Biochemist: Two sequences to begin with. Our target is a nuclear transport factor 2 family protein from Bacteroidota: MKPTQLVFNFQLIEDKLNDAYVNNDCEKLEELLSNGWSIVEPSFGIISKTDFLKLMKEGKLVHSKMRKEVLQVKNFENIVIVISKGKNIGEYLNVPFDIEVWVTNIFRIENSRWVCILTQEAPIPCVVA
The binder is a nanobody, and it starts as: QVQLVESGGGLVQTGGSLRLSCAASGRTFSISIMGWFRQAPGKEREFVSSIKMSDGSTFYANSVKGRFTISRDNAKNTVYLQMNSLKAEDTAVYYCAASRYGYLVMNVLSGNNYWGQGTQVTVSS

The two are predicted to dock like this:
């Protein structure tokens, strides 16, 4: 598959994932995230799939907008690394966030479907002294 | 290596106004957002307001919208909270917070926020 076709295909996959976050669609997220999925984030460290989905189910973590542009896709046959940049808007424990992030997602083929096995987010500071 | 110092707390009658200040010192160039939390006795700390230092975008808890206004003075590395139409339920210790990551978190132990020492606001009838 050519690099531009990979970016297009994984943009569609990323859009499904991001839509599931915004819609609080935990059933869809169970399908799109592997059982061993975790997310690494500077403020919270490593958060398991179970803990992350619990926050969403309990209304403690809510996303109102999540838009990511896929910039690179690295293909290793049954493993794909997707690098994107995007915007996360929402609330955690009623504290608002509206941030831009670098995102690395790692996908693996499971039962003929791409599932995300790891997410790393790096907030992009927008600093003006 | 950021220090935050709050001022402006005090005793005020219901319906009155107060203006809180929070001055940042140290490595202030890394601060991308500043804001306010509050904690009443026996209650959990809660978010009040925040402002992005880059573009001045503001955020407010629903309980304070229309009554409180956050503002910034980037030259002084200071944020202000103008509190109008004060109610008894606004009584709390108000804490200034700042972060390099562009968002604030509630959990004092997370390491995301720098925190001030707090300033007492008491609203009496």
């Amino acid at each position: 598959m050519k690099p531009t076709q990979l970016v297009f295909n994984f943009q569609l996959i990323e859009d499904k994932l991001n839509d599931a976050y915004v819609n609080n669609d935990c059933e869809k997220l169970e399908e799109l995230l592997s059982n061993g999925w975790s997310i690494v984030e500077p403020s919270f460290g490593i958060i398991s799939k179970t803990d992350f989905l619990k926050l969403m189910k309990e209304g403690k973590l809510v996303h109102s907008k999540m838009r990511k542009e896929v910039l690179q896709v690295k293909n290793f046959e049954n493993i794909v690394i997707v690098i994107s940049k995007g915007k996360n808007i929402g609330e955690y424990l009623n504290v608002p966030f509206d941030i831009e992030v670098w995102v690395t997602n790692i996908f693996r083929i499971e039962n003929s479907r791409w599932v995300c096995i790891l997410t790393q987010e790096a907030p992009i500071p927008c600093v003006v002294a | 290596q950021v220090q935050l110092v709050e001022s402006g707390g005090g005793l005020v009658q219901t319906g009155g106004s107060l203006r809180l200040s929070c001055a940042a010192s140290g490595r202030t160039f890394s601060i991308s957002i500043m804001g306010w939390f509050r904690q009443a006795p026996g209650k959990e700390r809660e978010f009040v307001s925040s402002i992005k230092m880059s573009d001045g975008s503001t955020f407010y808890a629903n309980s304070v919208k229309g009554r409180f206004t956050i503002s910034r003075d980037n030259a002084k590395n200071t944020v202000y909270l103008q509190m109008n139409s004060l109610k008894a339920e606004d009584t709390a210790v108000y804490y200034c917070a700042a972060s390099r990551y562009g968002y604030l978190v509630m959990n004092v132990l997370s390491g995301n926020n720098y925190w001030g020492q707090g300033t007492q606001v008491t609203v009496s009838s």
Residues are numbered straight along each chain, not by an antibody scheme. Where on the target does the nanobody sit?

Structural biologist: On a mostly nonpolar patch. Strands supply E41, F44, V95 to I99 and P123, and loops add P42, S43, L93, N94 and I124 to A129. Bear in mind that the structures and the binding effects we discuss are all computed; none has been measured.

In the starting model, the binder's Y103, in CDR3, hydrogen-bonds to the target's E41 and S43 and packs against S43, F97, I99 and P123. Around it in CDR3, Y101 meets P42, V105 meets F44, M106 meets L93 and V95, and N112 hydrogen-bonds to S43. In CDR2, K52 forms a salt bridge with D98, S54 rests on C126, and F59 covers P96 and D98. Framework residues F37 and F47 lie against V95, with F47 also reaching P96.

Biochemist: Take F59L/Y101F, one substitution in CDR2 and one in CDR3. Does this variant outperform the working design at binding?

Structural biologist: No, it is predicted to underperform, so the starting sequence remains the working design. L59 still touches P96 but loses D98, and the binder's K52 gives up its salt bridge to that same aspartate. F101 stays on P42, while S32 picks up C126. Weaker engagement of D98 is a plausible reason, though the pair was only tested together.

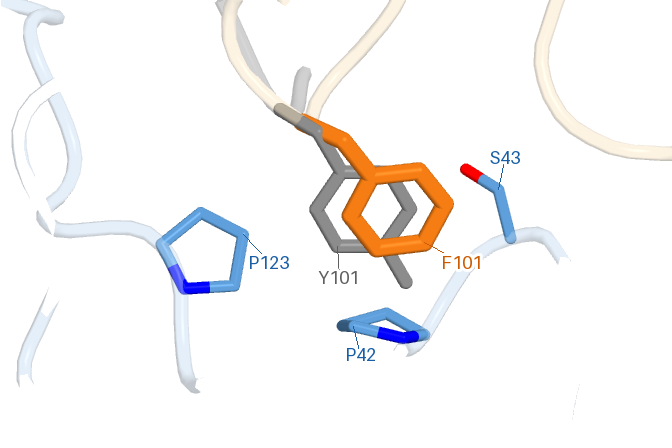
Close-up of Y101F with target residues P42, S43 and P123; the old side chain is gray, the new one orange and the target blue. Here and below, any dashes link polar atoms that lie close in one sampled model; the text counts only contacts that most of the models share.

Biochemist: Next, S54T/Y103T. One residue faces C126, and the other is the tyrosine between E41 and P123. Is the pair harmful or helpful?

Structural biologist: Harmful, apparently, and by a large predicted margin; the working design is unchanged. T103 keeps F97 and I99 and hydrogen-bonds to the backbone of P96, but it loses E41, S43 and P123. T54 leaves C126 for a slight touch on V128. The whole pose shifts: K52 and F59 lose their contacts with D98, and Y101 moves from P42 to P125. New contacts from S32 and R100 to C126 don't make up for this. Threonine is probably too small to replace the tyrosine's broad ring, but S54T may contribute too.

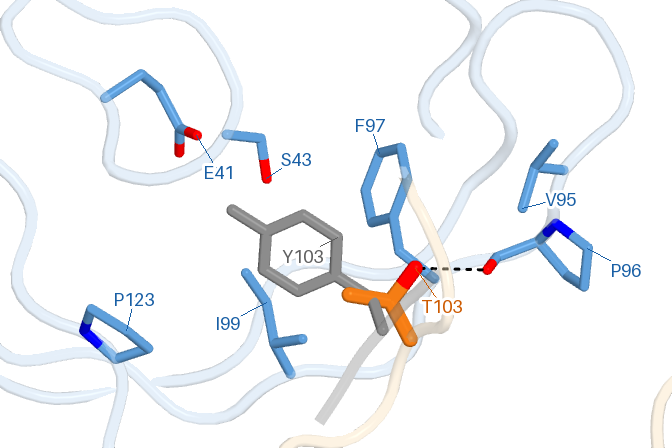
Close-up of Y103T with target residues E41, S43, V95, P96, F97, I99 and P123.

Biochemist: G102N/Y103F changes two neighbors in CDR3. G102 only grazes I99, and phenylalanine is tyrosine without its hydroxyl. Could this boost the binder's hold on the target?

Structural biologist: No, it is predicted to reduce binding, and the drop is large. We keep the same working design. F103 still packs on S43, F97, I99 and P123, but its hydrogen bonds to E41 and S43 are gone. N102 now packs on I99, and S32 gains a hydrogen bond to the backbone of C126, yet S54 loses C126 and Y101 loses P42. My inference is that E41 and S43, both polar, miss the hydroxyl. G102N could share the blame.

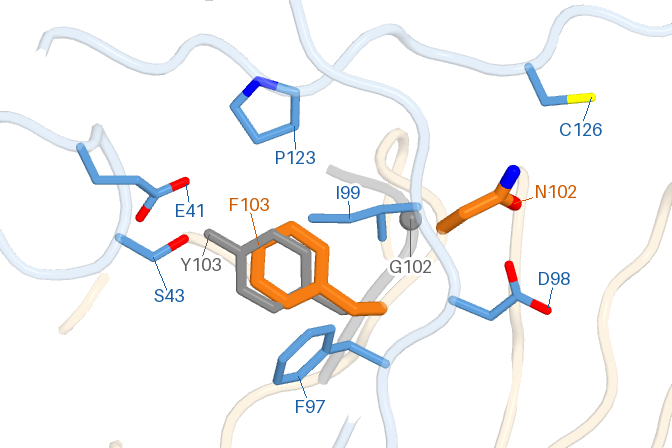
Close-up of Y103F and G102N with target residues E41, S43, F97, D98, I99, P123 and C126.

Biochemist: Now Y103D/N112K, which puts a charge at each of two CDR3 positions that meet S43. Does it outperform the working design?

Structural biologist: No, it is predicted to underperform badly, so nothing carries forward. The model no longer settles on a trustworthy pose, which leaves no new contacts to read. What the working design had there was the tyrosine's ring and hydrogen bonds, plus N112's hydrogen bond to S43. Aspartate offers no ring and would bring negative charge toward E41, which is also negative. That is a likely problem, but K112 can't be cleared.

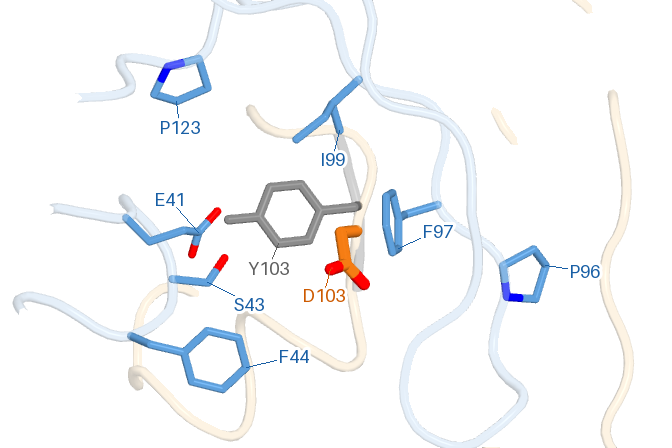
Close-up of Y103D with target residues E41, S43, F44, P96, F97, I99 and P123.

Biochemist: S32Y/Y103F/V105A touches CDR1 and CDR3. S32 lies near C126, and V105 packs on F44. Harmful or helpful?

Structural biologist: Harmful, apparently, with another large predicted loss, and the working design stands. Again there is no reliable pose, so the contacts can't say which substitution matters most. Two losses would be expected from the chemistry: phenylalanine can't make the tyrosine's side-chain hydrogen bonds, and alanine offers F44 less nonpolar surface than valine. The larger Y32 is a third suspect.

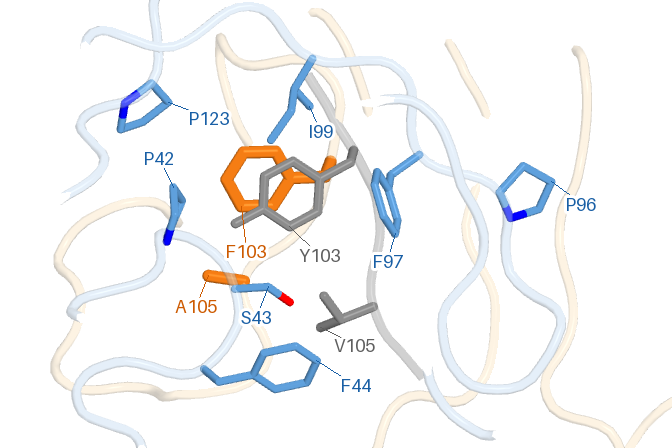
Close-up of Y103F and V105A with target residues P42, S43, F44, P96, F97, I99 and P123.

Biochemist: F29N/S110K works at the margins. F29, in CDR1, has no steady contact with the target, and S110, in CDR3, just reaches S43. Could it boost binding?

Structural biologist: No, the prediction is weaker binding, so we stay with the same working design. N29 has no steady contact either, and K110 loses the light touch on S43. That is very little change at the interface, and it doesn't really explain the predicted decline.

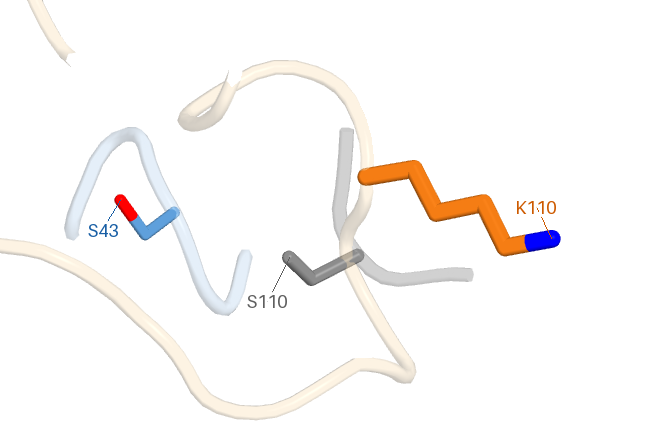
Close-up of S110K with target residue S43.

Biochemist: S54D/M106I swaps a CDR2 residue on C126 and a CDR3 residue on L93 and V95. Does this variant outperform the working design?

Structural biologist: Yes, it is predicted to outperform, and it becomes the new working design. D54 still packs on C126. I106 keeps L93 but drops V95, while S32 gains a hydrogen bond to the backbone of C126. That added bond may help, but the contacts explain the gain only in part, and they don't show which substitution earned it.

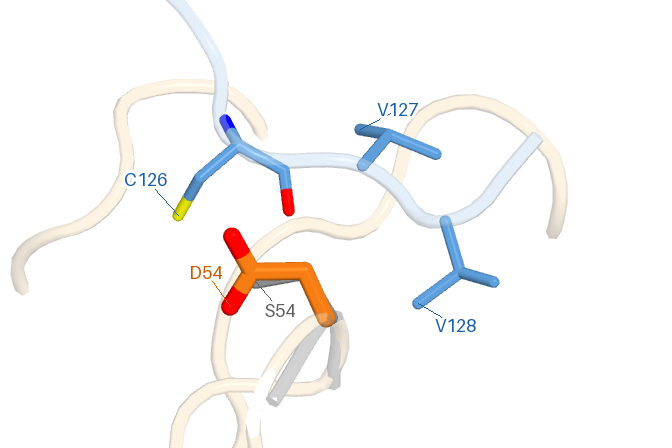
Close-up of S54D with target residues C126, V127 and V128.

Biochemist: From there, D54S/G102P. It restores the original serine in CDR2 and puts proline in CDR3, where glycine only brushes D98 and I99. Harmful or helpful?

Structural biologist: Helpful, apparently: binding is predicted to improve, and both substitutions carry forward. P102 packs on I99, P123, I124 and C126, where glycine had almost nothing to offer. S54 pairs backbone to backbone with C126 and packs on C126 and V127. K52 also reaches C126 and no longer sits close to K87, a like charge. Proline's nonpolar ring probably suits this nonpolar corner, although the serine changed at the same time.

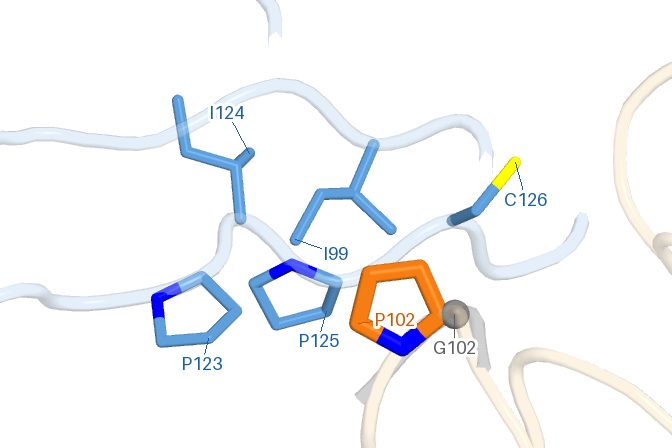
Close-up of G102P with target residues I99, P123, I124, P125 and C126.

Biochemist: I31T/P102N/S110Q makes three positions more polar or longer. I31, in CDR1, lies lightly by C126 and V127. Could this set boost binding?

Structural biologist: No, it is expected to lower binding, and the proline version stays the working design. N102 gains a hydrogen bond to the backbone of I124 and keeps C126, but loses its packing on I99, P123 and I124. T31 loses its light contact, while Q110 gains F44. Around C126, S32 and K52 lose their packing and S54 its backbone pairing. Polar asparagine seems a poorer match than proline for the nonpolar corner, though three changes came together.

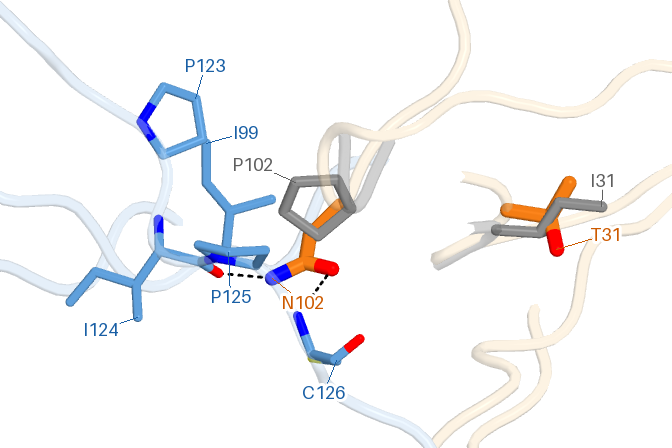
Close-up of P102N and I31T with target residues I99, P123, I124, P125 and C126.

Biochemist: L104I/N112D, both in CDR3. L104 is just within reach of V95, and N112 hydrogen-bonds to S43. Does it outperform?

Structural biologist: No, it is predicted to underperform by a wide margin, so it is set aside. The model has no dependable pose, and the contacts can't separate the two substitutions. One possibility is that a full charge at 112 doesn't suit the small, uncharged S43. K112 fared badly as well, but it came with Y103D.

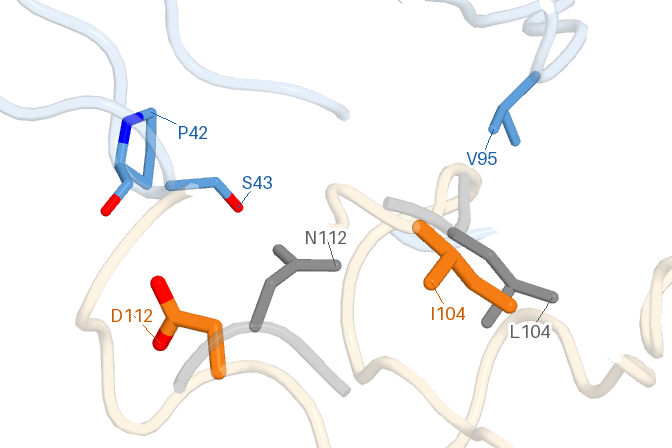
Close-up of N112D and L104I with target residues P42, S43 and V95.

Biochemist: P102R/V105R/S110D brings in three charges. R102 would face the I99 and P123 corner, and R105 would sit by F44. Harmful or helpful?

Structural biologist: Harmful, apparently, and the predicted loss is large; the working design holds. On paper the arginines look busy. R105 forms a salt bridge with E41, hydrogen-bonds to S43 and packs on F44 and Y92. R102 keeps I99, P123 and I124 and hydrogen-bonds to the backbone of I124, but it loses C126. D110 loses its touch on S43. Near C126, the hydrogen bond from S32, the packing of K52 and the backbone pairing of S54 all vanish. Burying charge against a nonpolar surface is usually costly, which may outweigh the new polar contacts.

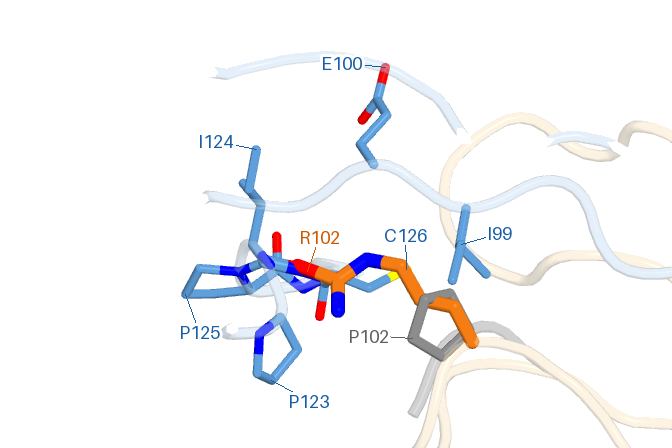
Close-up of P102R with target residues I99, E100, P123, I124, P125 and C126.

Biochemist: F29R/I31M/N112S pairs two CDR1 changes near V127 with a shorter polar side chain over S43. Could it boost binding?

Structural biologist: Yes, it is predicted to boost binding, and all three substitutions join the working design. S112 still packs on S43 but gives up the hydrogen bond. R29 lightly touches V127 and A129, M31 stays lightly by C126 and V127, and S32 now packs on P125. These are small shifts with one bond lost, so the contacts don't account well for the predicted gain.

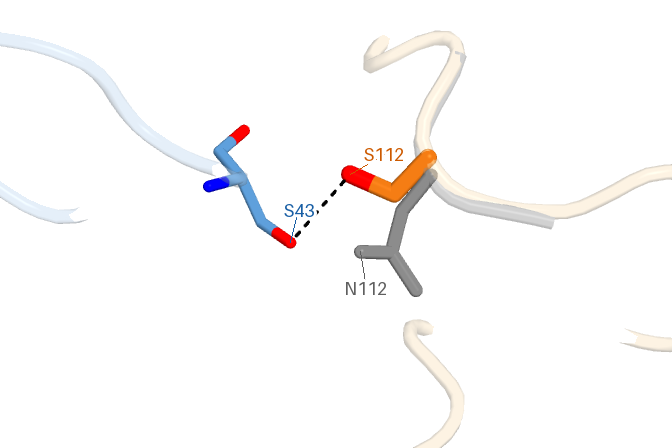
Close-up of N112S with target residue S43.

Biochemist: S30Y/R100V/L104E is spread over CDR1 and CDR3. The old residues only skim V127, P125 and V95. Does this variant outperform the working design?

Structural biologist: No, it is predicted to underperform heavily, and it goes no further. Confidence in the pose collapses, so no contact can be blamed. E104 would place a negative charge near nonpolar V95, which is a possible problem, but the other two substitutions are equally open to suspicion.

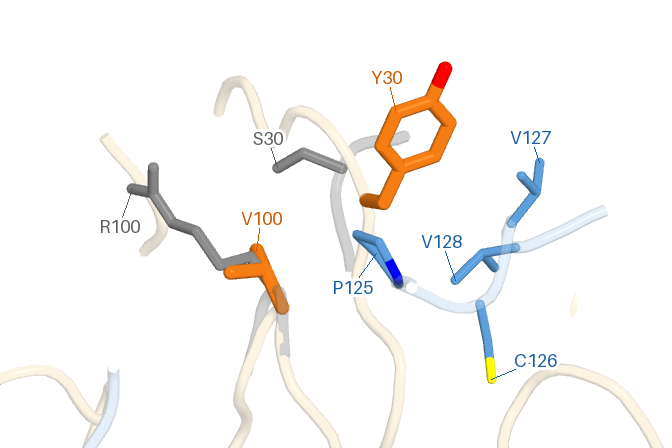
Close-up of S30Y and R100V with target residues P125, C126, V127 and V128.

Biochemist: M31I/P102G/I106M puts the original residues back at three positions, one in CDR1 and two in CDR3. Harmful or helpful?

Structural biologist: Harmful, apparently, with a large predicted drop, so M31, P102 and I106 all stay. G102 barely meets I99, where proline covered I99, P123, I124 and C126. M106 keeps V95 but loses L93, and I31 has no steady contact. S32 loses P125 and its bond to C126, and K52 loses C126 as well. Y103 does gain F97. The lost nonpolar cover at 102 is a reasonable explanation, but not an isolated one.

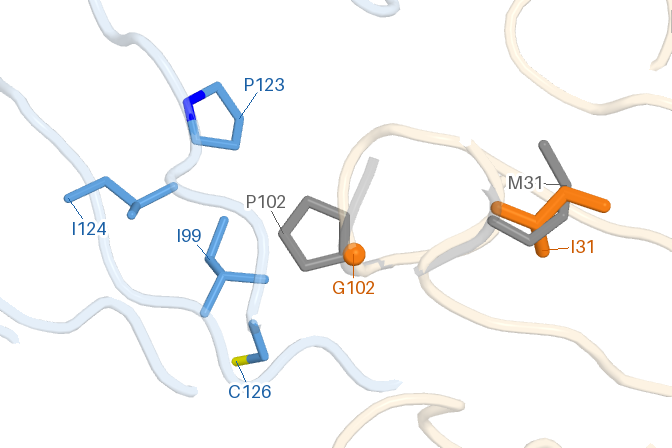
Close-up of P102G and M31I with target residues I99, P123, I124 and C126.

Biochemist: S54A/Y101F/Y103F removes three side-chain hydroxyls, one by C126, one by P42 and one by E41 and S43. Could that boost binding?

Structural biologist: No, binding is predicted to weaken, and the working design stays as it is. A54 packs on C126 and V127 but loses both hydrogen bonds to C126. F103 packs on S43, F44, I99 and P123 without the hydrogen bonds to E41 and S43. F101 holds P42 and adds S43, while P102 slips off C126. The packing largely survives, so the missing hydrogen bonds are the likelier cause, though the three changes can't be told apart.

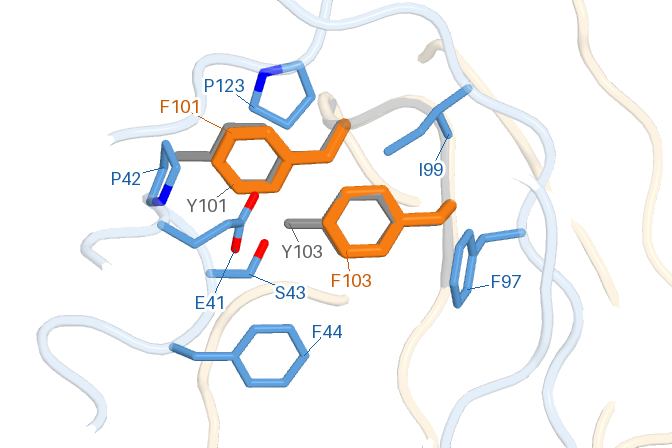
Close-up of Y103F and Y101F with target residues E41, P42, S43, F44, F97, I99 and P123.

Biochemist: That completes the trials. Which design comes out on top?

Structural biologist: The one carrying F29R, I31M, G102P, M106I and N112S, with S54 back to its original serine. It is predicted to bind far better than the start, with a confident interface: QVQLVESGGGLVQTGGSLRLSCAASGRTRSMSIMGWFRQAPGKEREFVSSIKMSDGSTFYANSVKGRFTISRDNAKNTVYLQMNSLKAEDTAVYYCAASRYPYLVINVLSGSNYWGQGTQVTVSS

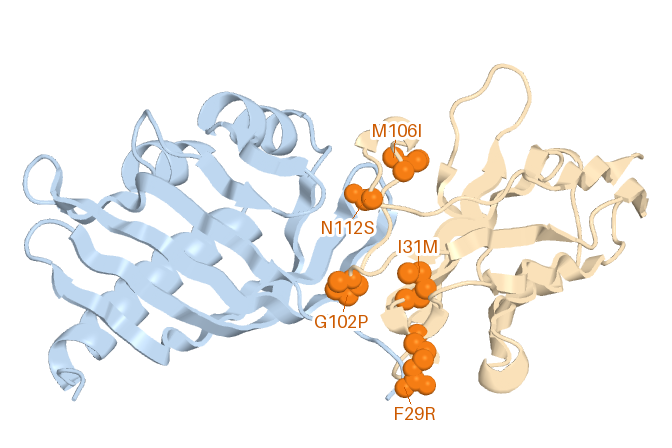
The whole final complex, with the target in pale blue, the binder in pale orange and the side chains that differ from the start as orange spheres.

Biochemist: So what does this target want from a binder?

Structural biologist: The predictions favor a tyrosine at 103, with a ring for S43, I99 and P123 and a hydroxyl for E41 and S43. Threonine, phenylalanine and aspartate all came with predicted losses there, though always alongside other changes.

At 102 they favor compact, nonpolar proline against I99, P123, I124 and C126. Designs that replaced it with asparagine, arginine or glycine all fell back.

Near C126, serine at 54 looks suitable, bonding through both backbone and side chain. Aspartate was tolerated in one improved design, while threonine and alanine appeared in weaker ones. S32 and K52 support the same area, and K52 also hydrogen-bonds to the backbone of D98.

Over F44, keep a modest nonpolar side chain such as V105; alanine and arginine both came with large predicted losses. Isoleucine at 106 suits L93 and V95, and small, uncharged serine at 112 suits S43. Both arrived in improved designs, but neither was tested alone. F37 and F47 cover V95 and were never varied.

What to avoid, then, is charge pressed into the nonpolar patch, loss of the Y103 hydroxyl, and counting contacts as if each were a gain. The arginines made plenty, and that design was still predicted to be far worse.